The target is a TerD family protein from Oscillospiraceae.

Target sequence: MIEALRGQRESISGLCGGADCVLELYHKAPMELDAACFGLDSAGRLSDEQYFVFYNQKQSPEQAVCLSAGAAAGSERFTLSLSKLPSKISKLSFAVSIDGTRTMRELEKGYVRLLSGQTETLRFSYSGAEFSGERAIVICEIYRKGDDWRFCAVGRGFNGGLKALIESYGGSVASPTPAQPAAAPVPARAA
Starting binder, the first incumbent: MESLEDVLELAAEYDEVLLLPSERSILVLFFRRGERPEEARRVRNRGAERIRRRVERAMAARARR

Co-folded model of the target and the binder:
């Protein structure tokens, strides 16, 4: 079992004996946290919404990433079958975010761990003392390197919450537009 | 998958909307306040920018109350 430091990188096949593993998050905090996985392309963008795995979309289309409740209170689990991911998905970014006015400073403790079957092979721990006004944490990433998948312990605070994370990965914001009634419809052209 | 008209009606009731496209659909997330979406809907992707502008117009129409 490896206790990972921030920035540490490990081979998933070295830890788990293959491309199948469980990524389990645990947080103790006075507020609810929402877990999410962002399946990103080689440009680091969430170009296919089906790879945004969160409470309202708990599986990727081929079920390479599946979110469920963990065994203990405060736990959430991502069951990973990385070999099923399409080649356009280069990286999985795992994050938690706060809804409301509290911040990550108030996190009492948290960790991510990797499981091979029932065996914990890696753990990366953090606490609120490492943050200030951030409302989200990018906890870790799993990314392609050659024909392998690798884990990176990130632990980076993000000043925005889930909405801001989605925007940072290329989500499009709709806001009320200024009134522009002068724009006339363009007549249809012959095909 | 929802009709665009139903999504536009819903958008008129929300303060902020995010759109996440895929090849065939757009996931539309609705926020009243806070960082957690209160509603989520999917529409056919017939043009993400055109749909975003229509959503924005629906939200702007609410402001005229």
């Amino acid at each position: 079992m490896i206790e990972a430091l921030r920035g540490q990188r490990e081979s998933i096949s070295g830890l788990c004996g293959g491309a199948d593993c469980v990524l389990e998050l645990y947080h103790k905090a006075p507020m609810e946290l929402d877990a999410a996985c962002f399946g990103l392309d080689s440009a680091g963008r969430l170009s296919d919404e089906q790879y945004f795995v969160f409470y309202n979309q708990k599986q990727s289309p081929e079920q390479a990433v599946c979110l469920s409740a963990g065994a203990a209170a405060g736990s959430e689990r991502f069951t990973l079958s990385l070999s099923k991911l399409p080649s356009k998905i280069s990286k999985l970014s795992f994050a938690v975010s706060i809804d409301g006015t509290r911040t990550m400073r108030e996190l009492e403790k948290g960790y991510v761990r990797l499981l091979s079957g029932q065996t914990e092979t890696l753990r990366f721990s953090y606490s609120g003392a490492e943050f200030s006004g951030e409302r989200a944490i990018v906890i870790c990433e799993i990314y392609r390197k050659g024909d392998d998948w690798r884990f990176c312990a990130v632990g980076r605070g993000f000043n925005g919450g889930l909405k801001a994370l989605i925007e940072s990965y290329g989500g499009s914001v709709a806001s009320p537009t200024p009134a522009q009634p002068a724009a006339a419809p363009v007549p249809a052209r012959a095909a | 998958m929802e009709s665009l008209e139903d999504v536009l009606e819903l958008a008129a009731e929300y303060d902020e909307v995010l759109l996440l496209p895929s090849e065939r659909s757009i996931l539309v997330l609705f926020f009243r306040r806070g960082e957690r979406p209160e509603e989520a809907r999917r529409v056919r992707n017939r043009g993400a920018e055109r749909i975003r502008r229509r959503v924005e117009r629906a939200m702007a129409a609410r402001a005229r109350r």

Every structure and every outcome described here is computed by a structure prediction model; no assay has measured any of it.

The first mutant combines Leu18Val + Glu35Arg. Leu18, in the binder's first strand, packs on the target's Lys163, Ile166, Glu167 and Val173. Glu35, in a loop, forms a salt bridge with the target's Arg135, and its side chain hydrogen-bonds to the backbone of the target's Leu162 and Lys163. How does the pair compare with the starting design?

Prediction: the two are level by the score, so the incumbent stays. Val18 keeps only Lys163, while Arg35 exchanges its old partners for a salt bridge with the target's Asp99. A plausible reading is that the smaller side chain's losses offset the new charge pairing, though the pair cannot show this.

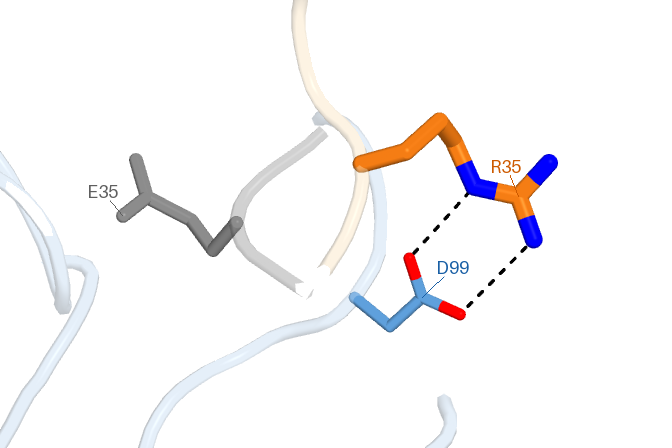
Close-up of Glu35Arg, with the old binder laid onto the new pose: old side chain gray, new one orange, and the target's Asp99 blue. Dashes in these pictures mark polar contacts in a single prediction; the discussion ignores those that don't recur across predictions.

Next comes a single substitution, Arg42His. Arg42 sits in the binder's third strand, where it forms a salt bridge with the target's Glu49 and a hydrogen bond to Gln57. What happens when histidine takes its place?

Prediction: the modelled interface improves, and this mutant becomes the incumbent. His42 still hydrogen-bonds to both Glu49 and Gln57. Nearby, the binder's Leu29 now packs on the target's Phe54 and Ala40 on Asn56. These added contacts may account for the gain, since histidine's own partners are unchanged.

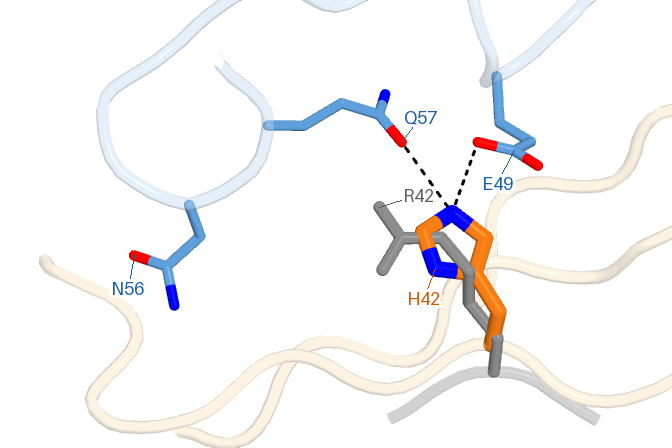
Close-up of Arg42His with the target's Glu49, Asn56 and Gln57.

Now take Ser25Asn + Glu56Val. Ser25, in the second strand, hydrogen-bonds to the target's Glu49. Glu56, on the second helix, packs on Ala174 and Ser175. Does the incumbent gain or lose?

Prediction: predicted affinity falls sharply, and the incumbent stands. Asn25 only grazes Glu49, and Val56 keeps Ala174 but not Ser175. The backbone pairing between the binder's Pro21 and the target's Glu49 also disappears. Valine cannot hydrogen-bond through its side chain as glutamate can, which may contribute, but the two substitutions are not separated.

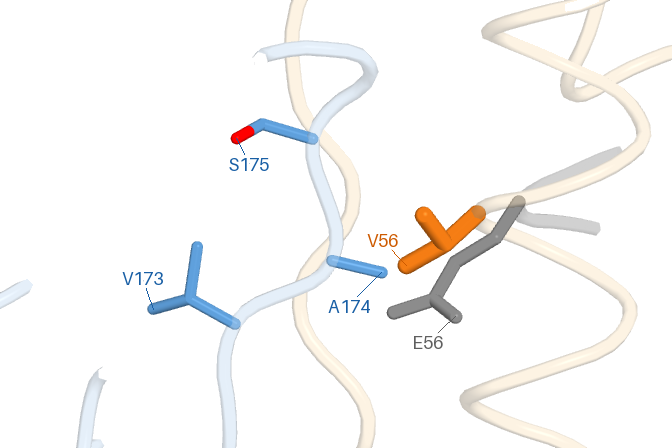
Close-up of Glu56Val with the target's Val173, Ala174 and Ser175.

Glu35Arg returns, this time with Ala40Ile. In the incumbent, Glu35 packs on the target's Gly161 and Lys163 and its side chain hydrogen-bonds to the backbone of Lys163 and Ala164. Ala40, in the third strand, packs on Asn56. Is this pairing better or worse than what it replaces?

Prediction: the mutant is superior by the score and becomes the incumbent. Arg35 again forms a salt bridge with Asp99, and Ile40 reaches Phe54 and Tyr55 as well as Asn56. Opposite charges at one position and a larger hydrophobic surface beside aromatic rings at the other both look favorable. Which matters more is unresolved.

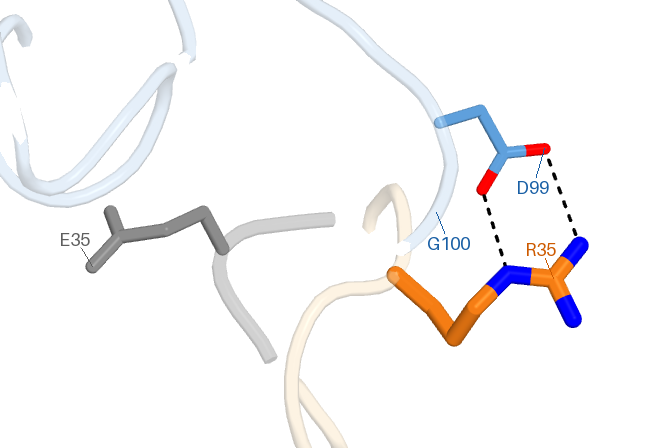
Close-up of Glu35Arg, with the old binder laid onto the new pose, showing the target's Asp99 and Gly100.

Leu20Ile is tried alone. Leu20, in the first strand, packs on the target's Leu46, Glu49, Phe52 and Ile166. Does moving the branch point of this side chain matter?

Prediction: the effect is neutral, and the incumbent is kept. Ile20 packs on the same four residues, as might be expected from a side chain of equal size and similar hydrophobicity.

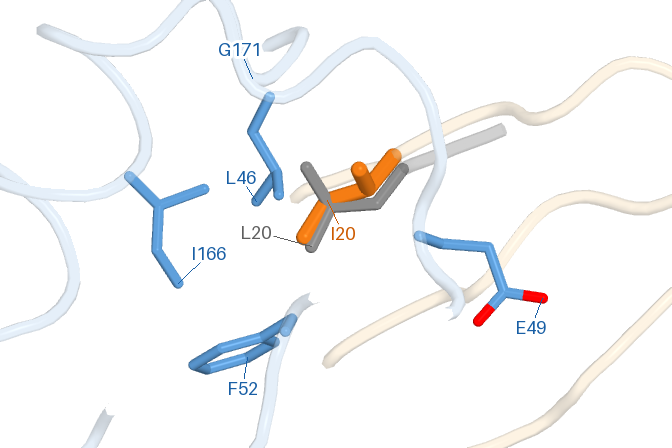
Close-up of Leu20Ile with the target's Leu46, Glu49, Phe52, Ile166 and Gly171.

Another single substitution is Met59Leu. Met59, on the second helix, packs on the target's Ala174, Ser175 and Pro176. Can leucine, also hydrophobic, stand in?

Prediction: the predicted effect is strongly negative, and the incumbent remains. Leu59 touches the same three residues, so its own contacts do not explain the drop. Elsewhere, the binder's Val17 loses its packing on Ala174 and Leu18 its packing on Glu167. Perhaps the differently shaped side chain disturbs its surroundings, but that is a guess.

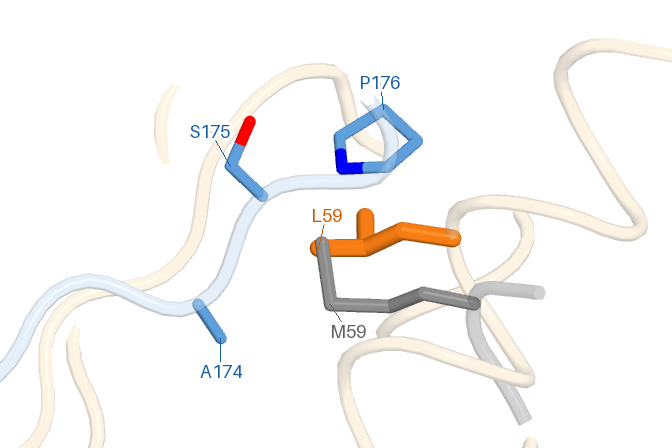
Close-up of Met59Leu with the target's Ala174, Ser175 and Pro176.

Consider Leu20Phe + His42Arg. Leu20 still packs on Leu46, Glu49, Phe52 and Ile166 of the target, and His42 hydrogen-bonds to Glu49 and Gln57. Does a larger ring at 20, with arginine back at 42, help?

Prediction: the modelled interface deteriorates badly, and the incumbent holds. Phe20 gains Gly171 but loses Glu49, while Arg42 forms a salt bridge with Glu49 and keeps Gln57. Pro21's backbone pairing with Glu49 is gone. The bulk of phenylalanine may be hard to accommodate, although the pair leaves this unproven.

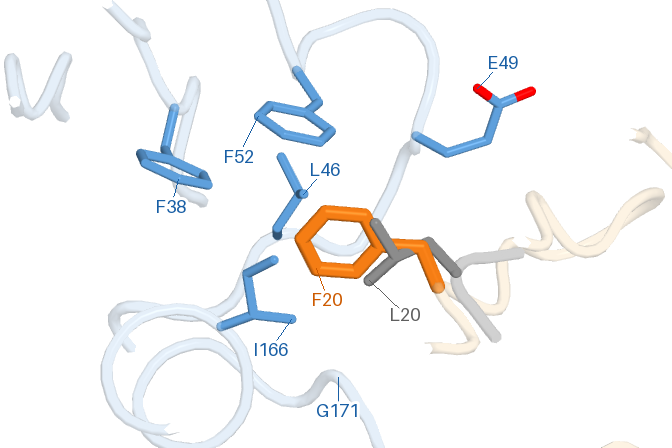
Close-up of Leu20Phe with the target's Phe38, Leu46, Glu49, Phe52, Ile166 and Gly171.

The following mutant carries Ser22His + Glu56Asn. Ser22, in a loop, packs on the target's Asp48. Glu56 packs on Ala174, Ser175 and Pro178, and its side chain hydrogen-bonds to the backbone of Ser175. Where does this leave the design?

Prediction: far inferior by the score, so nothing changes in the incumbent. The model cannot place this mutant on the target with confidence, so no new contacts can be read. Asparagine is shorter than glutamate and uncharged, which may weaken the hold on Ser175, but histidine at 22 could equally be at fault.

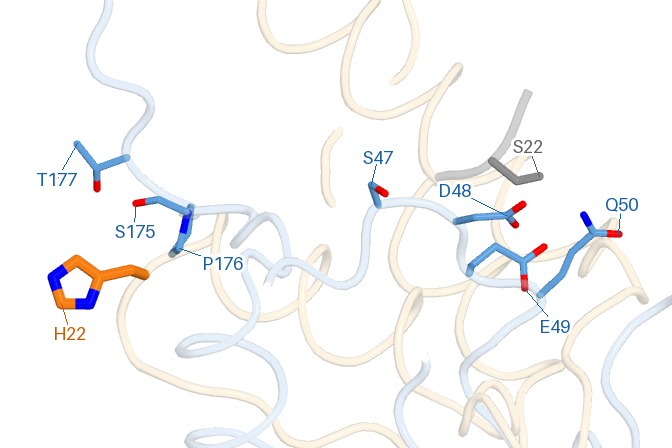
Close-up of Ser22His, laid onto the earlier design's pose, with the target's Ser47, Asp48, Glu49, Gln50, Ser175, Pro176 and Thr177.

Leu27Met + Arg52Leu come together. Leu27, in the second strand, packs on the target's Glu49 and Phe54. Arg52, on the second helix, makes only marginal contact with Ser172, Val173 and Ala174. Do these swaps pay?

Prediction: predicted affinity rises, and the mutant becomes the incumbent. Met27 keeps both partners and adds Phe52; Leu52 now packs on Ala174. Hydrophobic side chains plausibly suit these neighbors better, outweighing the loss of Ile40's contact with Tyr55 and His42's hydrogen bond to Gln57. Credit belongs to the pair.

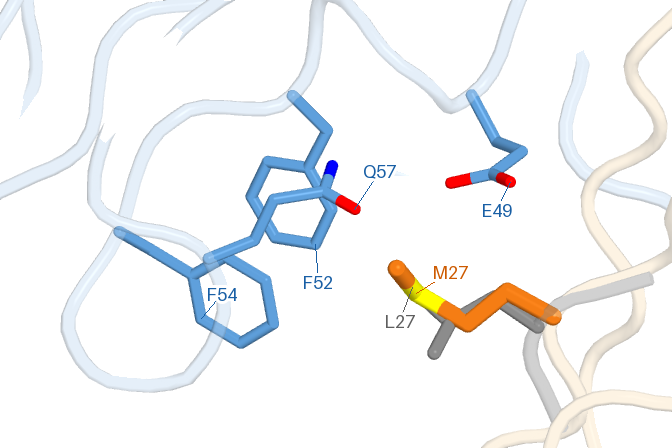
Close-up of Leu27Met with the target's Glu49, Phe52, Phe54 and Gln57.

What follows from Phe31Leu + Pro37Thr? Phe31, in the second strand, packs on the target's Lys163. Pro37, in a loop, packs on Leu162 and makes a backbone hydrogen bond to Tyr55.

Prediction: the mutant is far inferior, and the incumbent stays. Leu31 has no steady contact with the target. Thr37 packs on Phe54 and its backbone hydrogen-bonds to Tyr55 and Asn56, yet Pro21's backbone pairing with Glu49 is lost. Losing the aromatic ring beside Lys163 may hurt, but the substitutions were not tried apart.

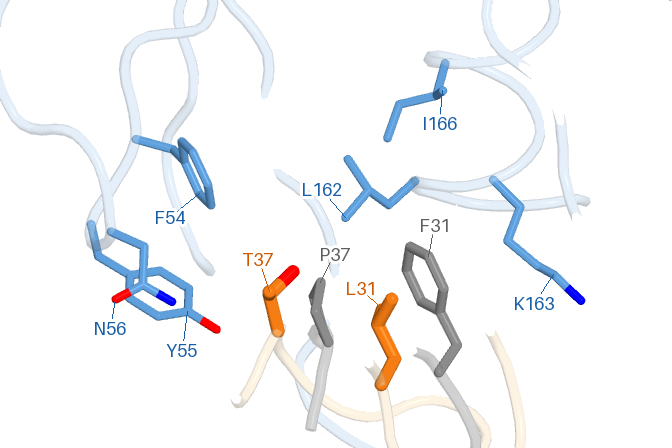
Close-up of Pro37Thr and Phe31Leu with the target's Phe54, Tyr55, Asn56, Leu162, Lys163 and Ile166.

Leu19Tyr + Leu29Gly alter two neighboring strands. Leu19 pairs backbone to backbone with the target's Ser172, and Leu29 lightly touches Phe52 and Ile166. Can the interface absorb both?

Prediction: the predicted effect is strongly negative, leaving the incumbent in place. No reliable placement on the target emerges, so contacts cannot explain the result. Glycine removes a hydrophobic side chain, one possible cause; the bulkier, more polar tyrosine is another.

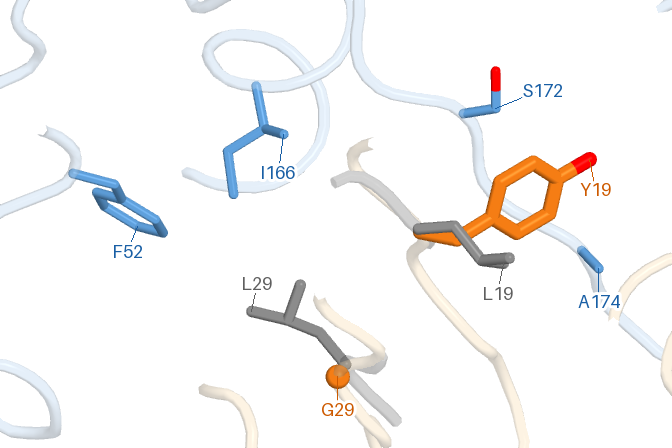
Close-up of Leu19Tyr and Leu29Gly with the target's Phe52, Ile166, Ser172 and Ala174.

Leu18Val reappears, now beside Met59Ala. Leu18 packs on the target's Lys163, Ile166, Glu167 and Val173; Met59 packs on Ala174 and Pro176. How does trimming both side chains fare?

Prediction: predicted affinity falls by a large margin, and the incumbent survives. Val18 retains Lys163 and Ile166, and Ala59 retains only Pro176. Glu56 also loses its hold on Ser175. Less hydrophobic surface is the likely problem, with no way to divide the blame.

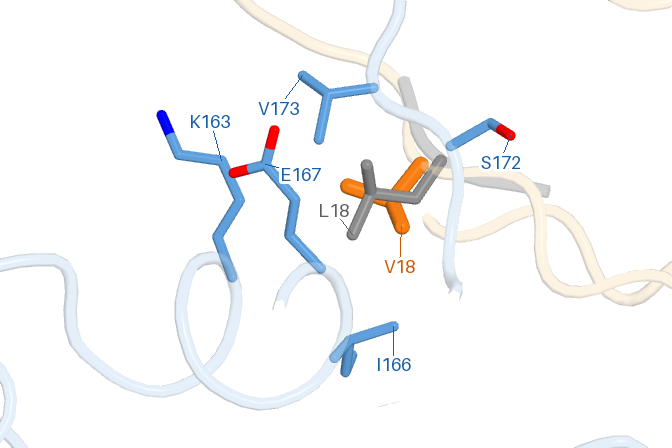
Close-up of Leu18Val with the target's Lys163, Ile166, Glu167, Ser172 and Val173.

Met59Leu is repeated alone, now that Met27 and Leu52 are in the incumbent. Met59 packs on the target's Ala174 and Pro176. Does the new background change the answer?

Prediction: it does not; the mutant is again far inferior, and the incumbent remains. Leu59 keeps both contacts, while Val17 loses Ala174 and Leu18 loses Glu167, as before. Direct contacts at 59 still leave the penalty unexplained.

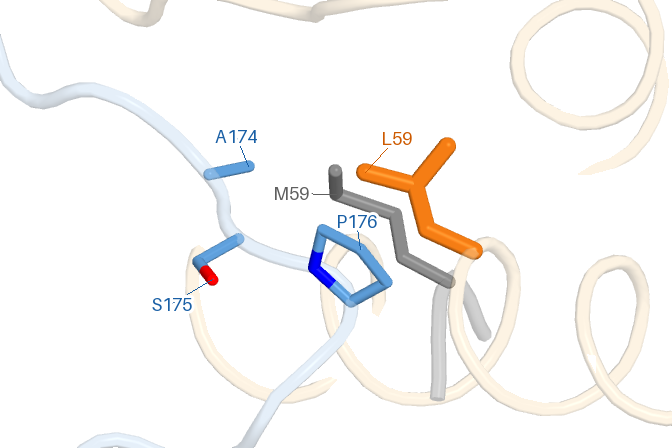
Close-up of Met59Leu with the target's Ala174, Ser175 and Pro176.

Leu29Lys + Met59Asn bring polarity to two hydrophobic positions. Leu29 lightly touches the target's Phe52 and Ile166, and Met59 packs on Ala174 and Pro176. Is that tolerated?

Prediction: the modelled interface deteriorates severely, and the incumbent is unchanged. The model finds no dependable placement. Putting charged or polar groups where hydrophobic ones sat is a likely cause, though either substitution could be responsible.

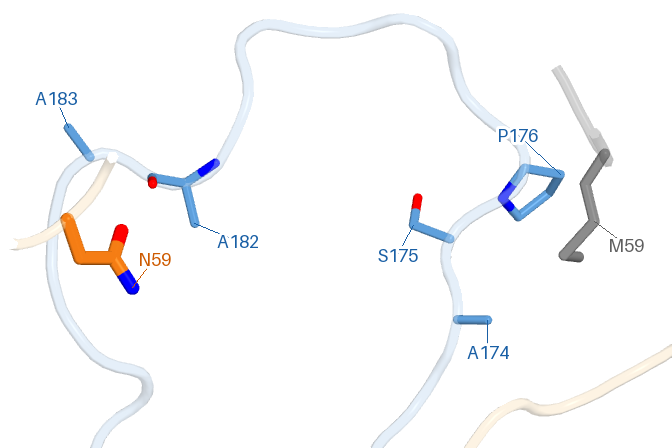
Close-up of Met59Asn, laid onto the earlier design's pose, with the target's Ala174, Ser175, Pro176, Ala182 and Ala183.

Then His42Arg is combined with Ala48Phe. His42 now only brushes the target's Glu49 and Gln57, and Ala48, on the second helix, has no steady contact. What do arginine and phenylalanine bring?

Prediction: the mutant is superior by the score and becomes the incumbent. Arg42 hydrogen-bonds to Asn56 and Gln57, and Phe48 packs on Ser172. Both side chains are larger than those they replace and gain firmer contacts, which may explain the rise, but their shares are unknown.

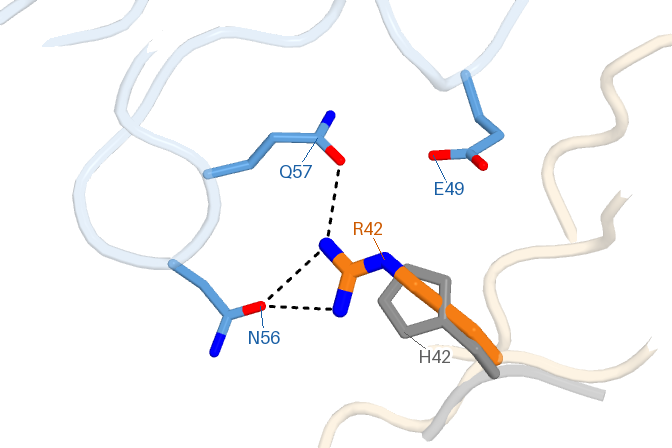
Close-up of His42Arg with the target's Glu49, Asn56 and Gln57.

Finally, Ala60Lys. Ala60, on the second helix, packs on the target's Pro176. Does a long, charged side chain change matters?

Prediction: the score barely moves, and the incumbent stays. Lys60 still packs on Pro176, consistent with a position that tolerates either residue.

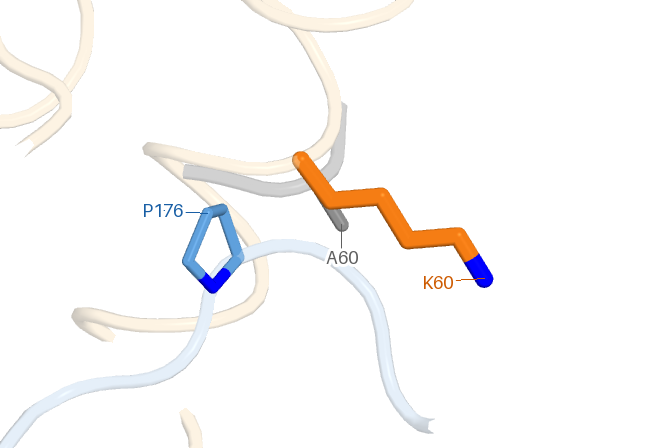
Close-up of Ala60Lys with the target's Pro176.

The overall best is therefore the mutant that brought in Arg42 and Phe48. It differs from the start by Leu27Met + Glu35Arg + Ala40Ile + Ala48Phe + Arg52Leu, and is far superior to it by the score.

Final binder: MESLEDVLELAAEYDEVLLLPSERSIMVLFFRRGRRPEEIRRVRNRGFERILRRVERAMAARARR

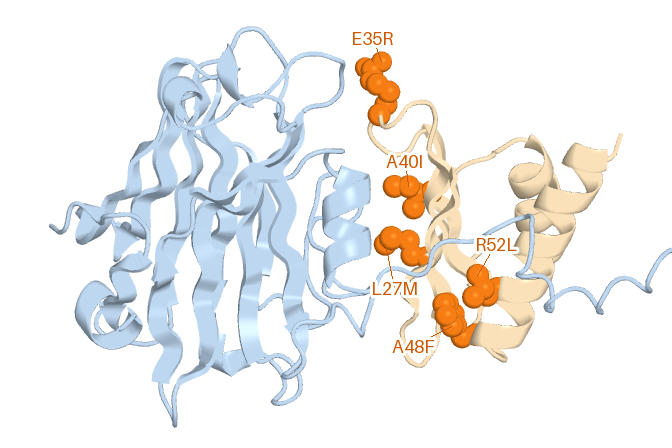
The whole final complex, target pale blue and binder pale orange, with the side chains that differ from the start as orange spheres.

The predictions favor a binder whose first strand pairs with the target's backbone at Glu49, Ser172 and Ala174, through Pro21, Leu19 and Val17. Between those pairings, positions 18 and 20 need hydrophobic side chains. Leucine or isoleucine serves at 20; phenylalanine fails there, though only in a pair. Valine at 18 gives up contacts and never wins, but it too was only tried in pairs.

Near the target's Phe52 and Phe54, Met27 and Ile40 supply hydrophobic surface. At 35, arginine faces Asp99 in every mutant that carries it, with results from level to better. Position 42 wants a polar side chain that can reach Gln57: histidine beats arginine early on, and arginine returns successfully alongside Phe48.

On the second helix, Leu52 and Phe48 add contacts with Ala174 and Ser172. Met59 is best left alone: leucine fails twice by itself, and alanine and asparagine fail in pairs. Glu56 also appears worth keeping for its hydrogen bond to the backbone of Ser175, since both replacements lose, again in pairs. Position 60 is permissive. Above all, avoid trimming or adding polarity at the hydrophobic contacts.